# Changing a nanobody against the Klausavirus minor tail protein

Target, the minor tail protein of Klausavirus (possibly a single domain of it): MKAKREPRTFDFRETYWGHNFSVHGVPTKKNPGKWKRGKFTGWTISTPRPQPGDRMIWQTKLGHIVAKITHVDPYRDPQDMAKVKGRILERVRE

Starting nanobody, numbered sequentially rather than by an antibody scheme: QVQLVESGGGLVQAGDSLRLSCAASGLTFGADLMGWFRQAPGREREFVASIFSNGNGYYGTDSVKGRFAISRDNAKNTMYLQMNSLKPEDTAVYYCAADSPDSENPEYQYWGQGTQVTVSS

Backbone model:
Amino acid sequence: MKAKREPRTFDFRETYWGHNFSVHGVPTKKNPGKWKRGKFTGWTISTPRPQPGDRMIWQTKLGHIVAKITHVDPYRDPQDMAKVKGRILERVRE
Amino acid sequence: QVQLVESGGGLVQAGDSLRLSCAASGLTFGADLMGWFRQAPGREREFVASIFSNGNGYYGTDSVKGRFAISRDNAKNTMYLQMNSLKPEDTAVYYCAADSPDSENPEYQYWGQGTQVTVSS
């Protein structure tokens, strides 16, 4: 039996050096830049780097988004940067 | 075909400033991660700075923070590295690099051929 790791949540509603991100929608067919079906790609800077199953939170104009990270490709240099993919879990209005 | 071409290198004196440019062609996304690396003779290539498509930058070593500034012009597919207060230890070949959000490797996919920066005392 393998132990199940508790997912981390990376809260990027405030960012600073060593704790930052960039997210982009996954382009639909012929209209890049438009969000489709709640998926995203992006990059994170954090220590530790995220793992698949972890969550991200980021600010939007009307509130925030909670998302699940499904794929992580860590860079060797710099070692706190990773490429991430995932899906949106919740769009919270405030 | 993606090509990255660096320019702006040269011989300068300690304390001088220099601006490097990296012109990219063949890229189809404005979402690429771009960065600068440098390599001095006999040393491993080292990360200098990177910049996301949204303009946020990230810098490698403490000696680079505060002296170098990375920027990009997505309309021109060009990245810049402003280097201030240059020191002899900044002497290296500077390479630009790019990676796409769709890549499955944790390495930059595209590299330029490098531009020499030499800082004399």
């Amino acid at each position: 039996m393998k132990a199940k790791r508790e997912p981390r949540t990376f809260d990027f509603r405030e960012t600073y050096w060593g704790h930052n991100f960039s997210v982009h929608g996954v382009p639909t067919k012929k209209n890049p830049g438009k969000w489709k079906r709640g998926k995203f790609t992006g990059w994170t800077i954090s220590t530790p780097r995220p793992q698949p199953g972890d969550r991200m939170i980021w600010q939007t104009k009307l509130g925030h988004i909670v998302a699940k990270i499904t794929h992580v490709d860590p860079y060797r240099d710099p070692q706190d940067m990773a490429k991430v993919k995932g899906r949106i879990l919740e769009r919270v209005r405030e | 075909q993606v090509q990255l071409v660096e320019s702006g290198g040269g011989l300068v004196q300690a304390g001088d400033s220099l601006r490097l440019s990296c012109a990219a062609s063949g890229l189809t996304f404005g979402a690429d991660l771009m960065g600068w690396f440098r390599q001095a003779p006999g040393r491993e290539r080292e990360f200098v700075a990177s910049i996301f498509s949204n303009g946020n930058g990230y810098y490698g070593t403490d000696s680079v923070k505060g002296r170098f500034a990375i920027s990009r012009d997505n309309a021109k597919n060009t990245m810049y590295l402003q280097m201030n207060s240059l020191k002899p230890e900044d002497t290296a070949v500077y390479y630009c690099a790019a990676d796409s959000p769709d890549s499955e490797n944790p390495e930059y996919q595209y590299w330029g051929q490098g531009t020499q920066v030499t800082v004399s005392s």

All structures and outcomes here came from computational prediction, and none was measured.

## 1. F29Y and P106G

Next to the starting design, the variant with F29Y and P106G was predicted to bind far worse. Binder F29, in CDR1, had only grazed target P27, and binder P106, in CDR3, had lightly brushed target D73 through R76. The variant could not be placed reliably, and such faint original contacts did not explain the loss.

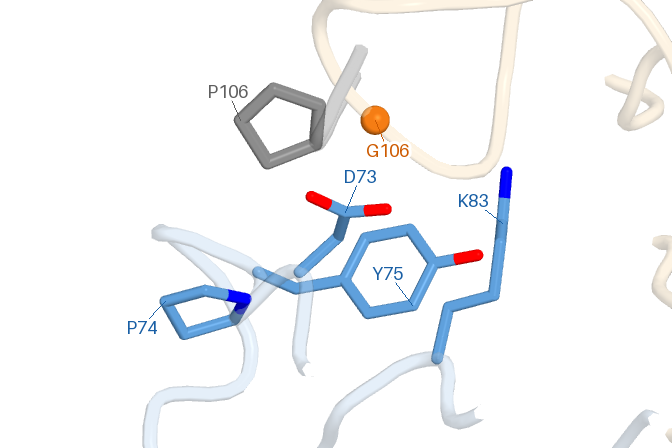
P106G is overlaid on the earlier pose near target D73, P74, Y75 and K83, with the old side chain gray, the new one orange and target residues blue. Here and below, any dashes link polar atoms that lie close in one sampled model; only those that persist from model to model count as bonds in the text.

## 2. F52A and D99E

The predicted verdict on F52A with D99E was weaker binding. In CDR2, binder F52 had rested against target S22, W43, I45 and M81. In CDR3, binder D99 had hydrogen-bonded to target Y75 and formed a salt bridge with K83. The variant's placement was uncertain. Alanine removed a ring and glutamate lengthened the acid's reach, so either could have been responsible.

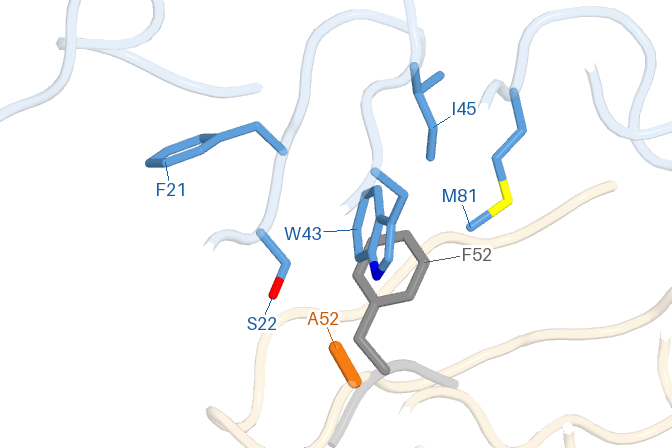
F52A is shown with target F21, S22, W43, I45 and M81.

## 3. F52H and D99F

Modelled with the target, the variant carrying F52H and D99F seemed a much weaker binder. No dependable binding geometry emerged. Histidine offered a more polar ring to the largely hydrophobic patch around target W43, while phenylalanine could neither hydrogen-bond to target Y75 nor pair with K83. Both were plausible costs.

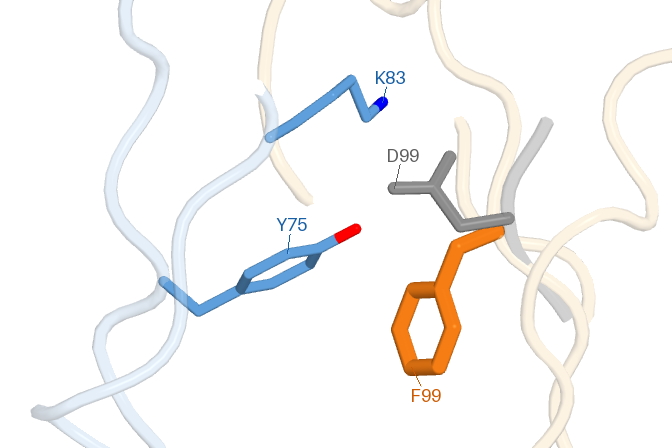
D99F is superimposed on the earlier pose beside target Y75 and K83.

## 4. Y108R

Against the best design so far, Y108R likely lost on predicted binding. Binder Y108, in CDR3, had leaned on target Y75, and with arginine the complex became uncertain. This change came alone, suggesting that a flexible, charged side chain was a poor substitute for a ring beside the target's tyrosine.

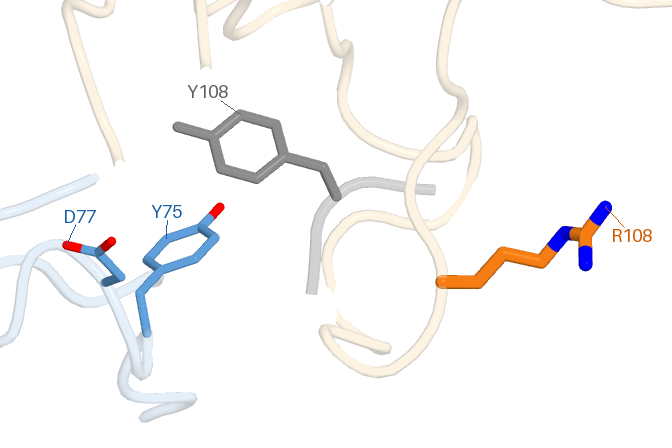
Y108R is overlaid on the earlier pose near target Y75 and D77.

## 5. F29W and F52I

For F29W with F52I, the prediction in short was worse binding. The model settled on no trustworthy arrangement. Tryptophan added bulk at a binder position that scarcely reached the target. Isoleucine kept position 52 hydrophobic but lacked the flat face that had met target W43 and I45. The two effects could not be separated.

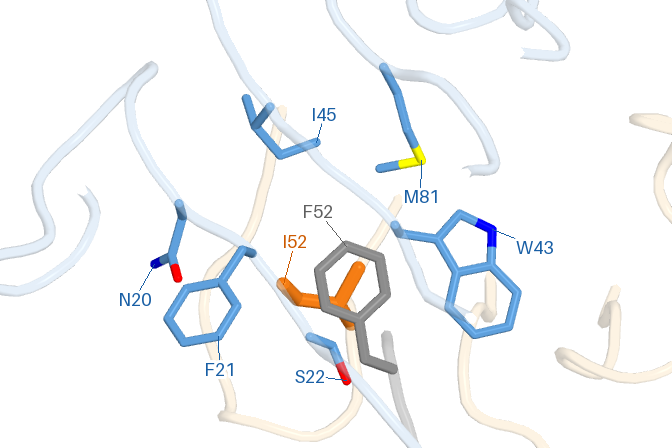
F52I is shown among target N20, F21, S22, W43, I45 and M81.

## 6. N54K and Y108L

With N54K and Y108L, the modelled complex appeared less stable than that of the best design so far. Binder N54, in CDR2, had only skimmed target F21 and S22, and the variant's own contacts could not be read reliably. Leucine, like arginine, removed the ring facing target Y75, although the added lysine might also have hurt.

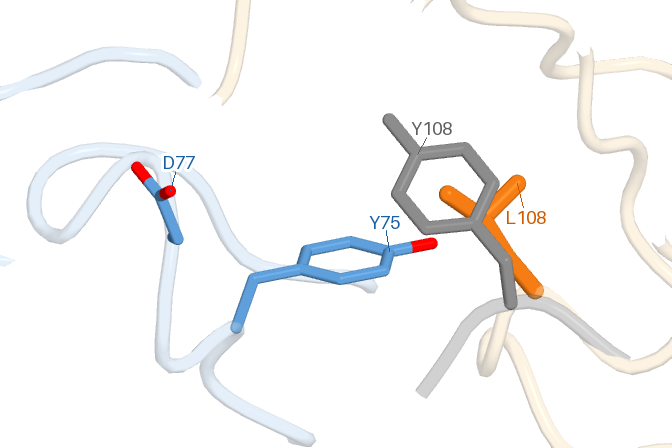
Y108L is laid over the earlier pose beside target Y75 and D77.

## 7. S103N

Next to the best design so far, the S103N variant was predicted to bind about equally well. Serine and asparagine at this CDR3 position both made a backbone hydrogen bond to target K83, which may explain why the swap was tolerated. Elsewhere, binder F52 gained contact with target F21, while binder E107 lost its salt bridge to target R76. The change was not kept.

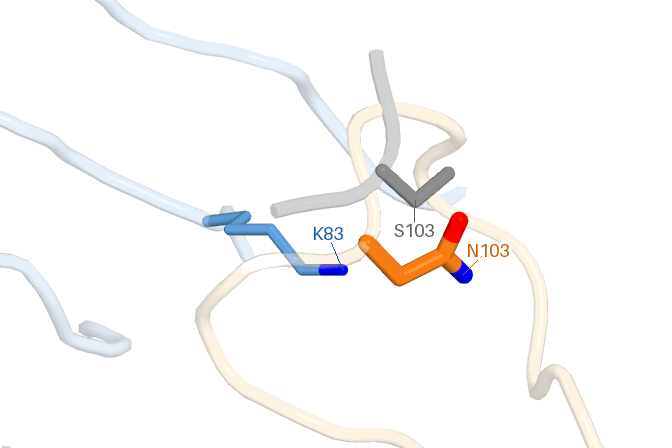
S103N is shown beside target K83.

## 8. F52Y and Y58S

The computed verdict on F52Y with Y58S was that binding worsened. Binder Y58, in CDR2, had nestled among target W17, I45, P78, D80 and M81 and hydrogen-bonded to D80. The variant had no convincing placement. Serine was probably too short to fill that space, but the new hydroxyl on the binder's ring at 52 could also have contributed.

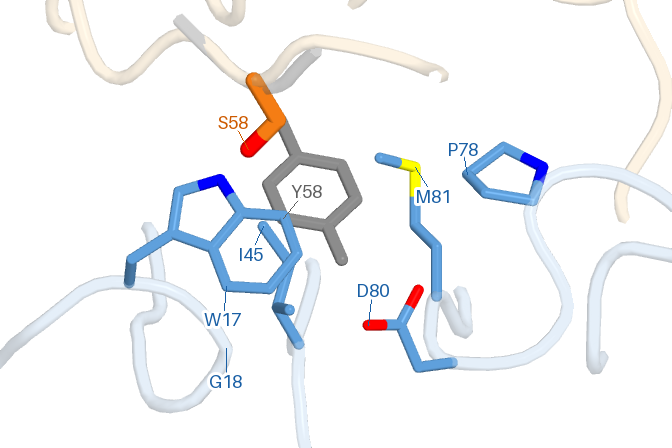
Y58S is superimposed on the earlier pose among target W17, G18, I45, P78, D80 and M81.

## 9. S50T and P101S

In the model, the variant with S50T and P101S seemed no different as a binder. Position 50, in CDR2, stayed in marginal contact with target M81. In CDR3, serine 101 kept proline's contact with target W43 and added a backbone hydrogen bond to T41. The extra bond came with no evident net benefit, and neither change was kept.

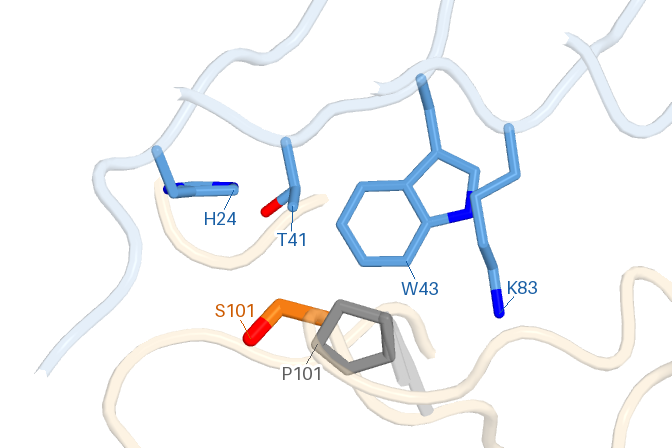
P101S is shown with target H24, T41, W43 and K83.

## 10. S103N and P106G

Against the best design so far, S103N with P106G likely won on predicted binding, and both were carried forward. Binder N103 retained the backbone bond to target K83, and G106 still only brushed target D73 through R76, so these contacts did not explain the gain.

Because S103N alone had tied, the glycine probably mattered, at least alongside asparagine, perhaps by freeing a backbone that proline had restrained. That also cast suspicion on F29Y in round 1.

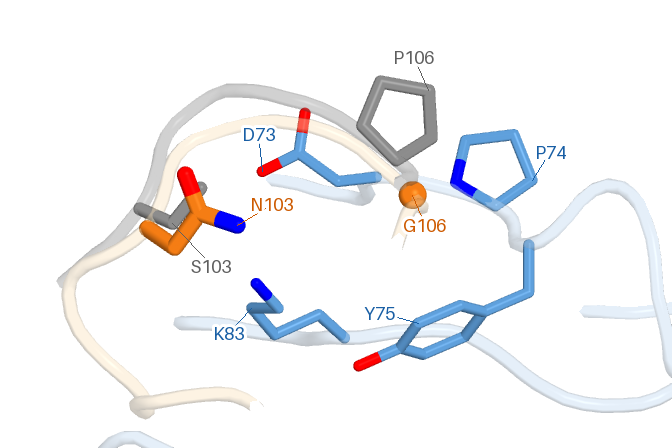
P106G and S103N are shown near target D73, P74, Y75 and K83.

## 11. S100D and E107G

For S100D with E107G, the forecast was much worse binding. Binder S100 had made a backbone hydrogen bond to target K83, while binder E107 by now only grazed target Y75 and R76. The variant's position on the target was unresolved. A new acid beside binder D99, or a second consecutive glycine, might have unsettled CDR3.

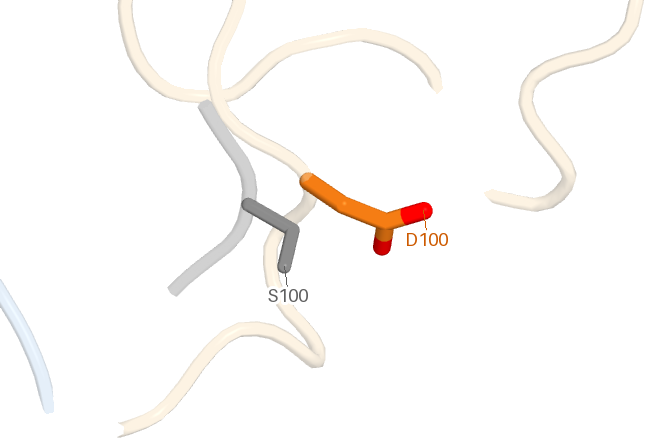
S100D is shown with no target residue close enough to be drawn.

## 12. N105K and Y108F

With N105K and Y108F, the modelled complex appeared far more stable than that of the best design so far, and both changes were kept. Binder N105, in CDR3, had hardly reached target D73 and K83, whereas K105 made a backbone hydrogen bond to K83. Binder F108 kept a ring against target Y75, so the tyrosine hydroxyl seemed dispensable.

Binder G106 also gained a backbone bond to target D73, binder E104 met target K85, and binder L33 traded target Y75 for M81. This suggested a better-seated CDR3, though neither change could be credited alone.

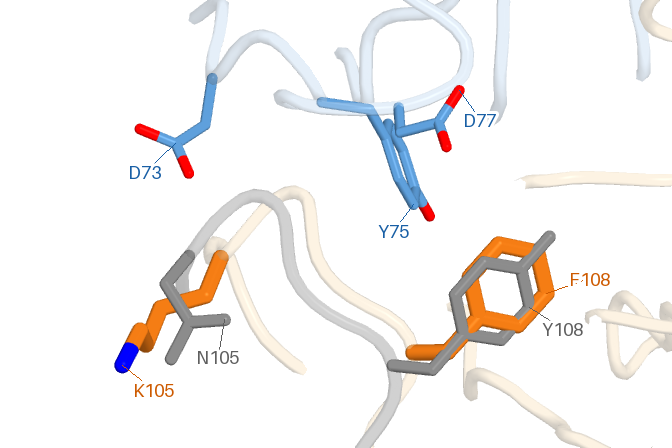
Y108F and N105K are shown near target D73, Y75 and D77.

## 13. D99Y

Next to the best design so far, the D99Y variant was predicted to bind far worse. Binder D99 had touched target W43 while holding its hydrogen bond to Y75 and salt bridge to K83. With tyrosine, no credible arrangement was found. This lone change suggested that the site needed a compact acid, which a bulky neutral ring could not replace.

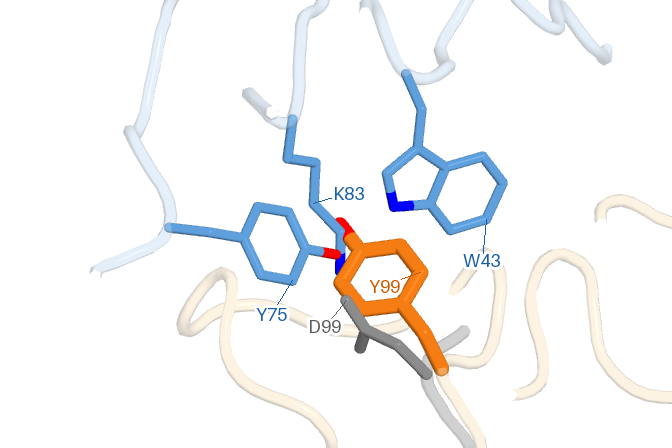
D99Y is overlaid on the earlier pose near target W43, Y75 and K83.

## 14. P101I

The predicted verdict on P101I was improved binding, and it was carried forward. Binder P101 had by then made a backbone hydrogen bond to target T41 as well as touching W43. Isoleucine gave up that bond but lay across target T41, G42 and W43. Together with the tie involving serine in round 9, this suggested that nonpolar coverage mattered more here than the hydrogen bond.

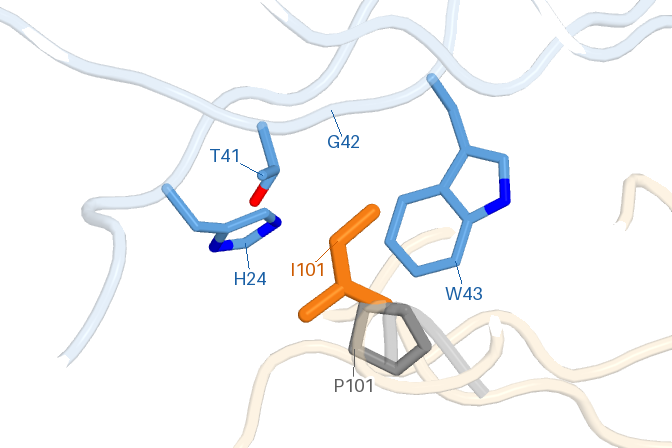
P101I is shown with target H24, T41, G42 and W43.

## 15. L33I

Modelled in the complex, the L33I variant seemed about as strong a binder as the best design so far. In CDR1, binder L33 had contacted target W43, Y75 and M81, and isoleucine kept W43 and M81.

Binder Y59 and G106 gained backbone bonds to target W17 and R76 respectively, and binder I101 reached target K83. Meanwhile, the backbone bonds from binder K105 to target K83 and from G106 to target D73 disappeared. These shifts may have cancelled out, and leucine stayed.

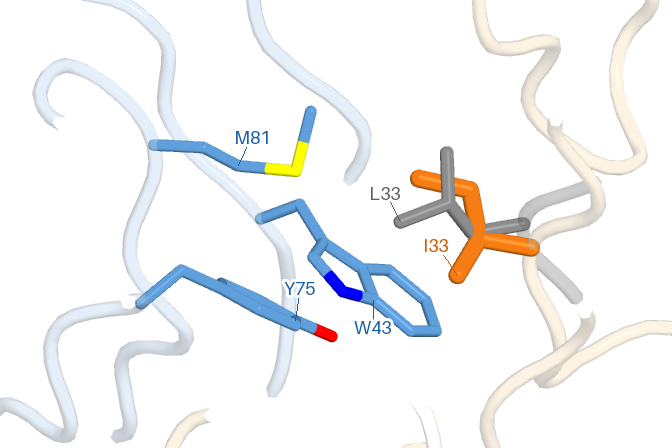
L33I is shown among target W43, Y75 and M81.

## 16. L33K

Against the best design so far, L33K likely lost heavily on predicted binding. Leucine's contacts with target W43, Y75 and M81 gave way to a complex that could not be modelled with confidence. Since isoleucine had been tolerated, the probable problem was burying a charge among these aromatic and hydrophobic side chains.

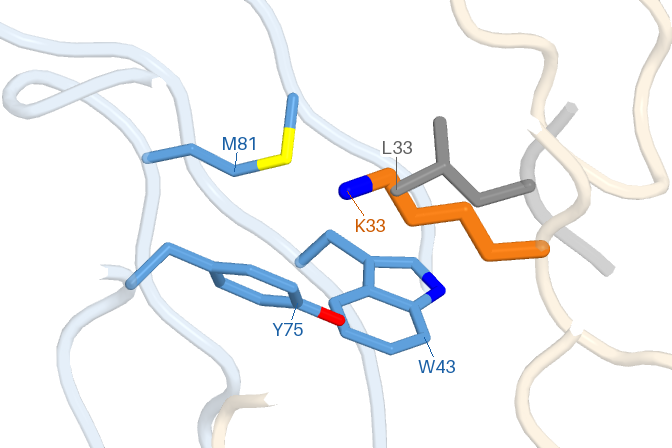
L33K is shown with target W43, Y75 and M81.

## 17. N103K

For N103K, the prediction came down to worse binding. Binder K103 preserved asparagine's backbone bond to target K83, and binder Y59 even gained one to target W17, so the contacts did not account for the decline. Repulsion from target K83 was a possibility, since neutral serine and asparagine had both been accepted at this position.

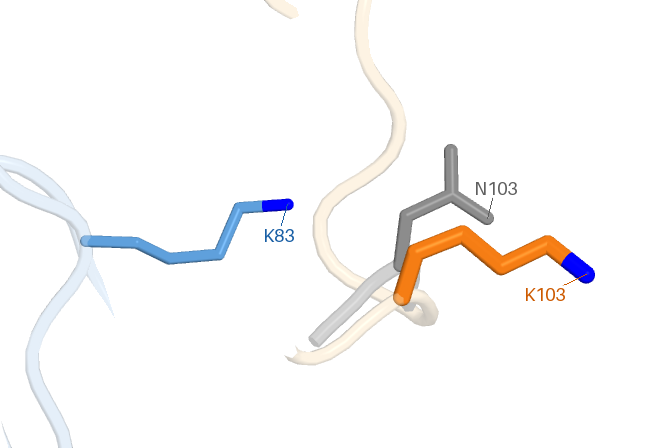
N103K is shown beside target K83.

## 18. D99N and G106S

With D99N and G106S, the modelled complex appeared far less stable than that of the best design so far. Binder D99 had engaged target Y75 and K83, and binder G106 had made a backbone bond to target D73. The variant had no reliable fit. Asparagine kept aspartate's size but removed the charge needed for a salt bridge, while serine may have restricted the loop. Either could have caused the loss.

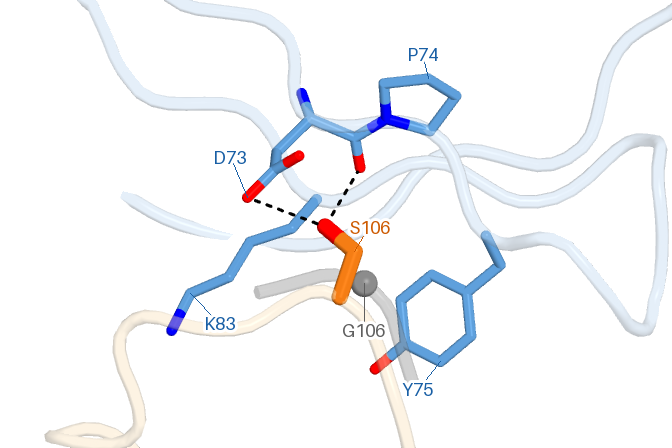
G106S is shown near target D73, P74, Y75 and K83.

## The resulting design and what the target wanted

The best design overall came from round 14 and carried P101I, S103N, N105K, P106G and Y108F, all in CDR3. It had a confidently modelled interface and was predicted to bind far better than the start.

Final nanobody: QVQLVESGGGLVQAGDSLRLSCAASGLTFGADLMGWFRQAPGREREFVASIFSNGNGYYGTDSVKGRFAISRDNAKNTMYLQMNSLKPEDTAVYYCAADSIDNEKGEFQYWGQGTQVTVSS

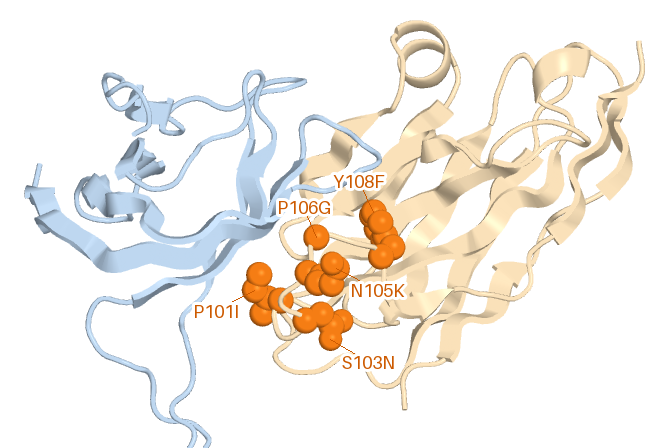
The whole final complex is shown with the target pale blue, the binder pale orange and the side chains that differ from the start as orange spheres.

The predictions favored hydrophobic cover around target W43: leucine or isoleucine at binder position 33, and isoleucine at 101. They also supported keeping binder F52 against target F21, S22, W43 and I45, and binder Y58 against target W17, I45, P78 and D80, although those two were only changed in pairs. Binder A31, F47, Y59 and K65 added contacts that were never tested.

Around target Y75 and K83, the predictions favored aspartate at binder position 99, where every variant with a replacement fared worse, and an aromatic ring at 108. The preferred CDR3 held target K83 through the backbones of S100, N103 and K105, reached target D73 through the backbone of G106, and paired E104 with target K85. A small neutral polar residue suited position 103, while the support for K105, G106 and F108 came from combined changes.

The predictions argued against lysine at binder positions 33 and 103, arginine at 108, and giving up the compact acid at 99.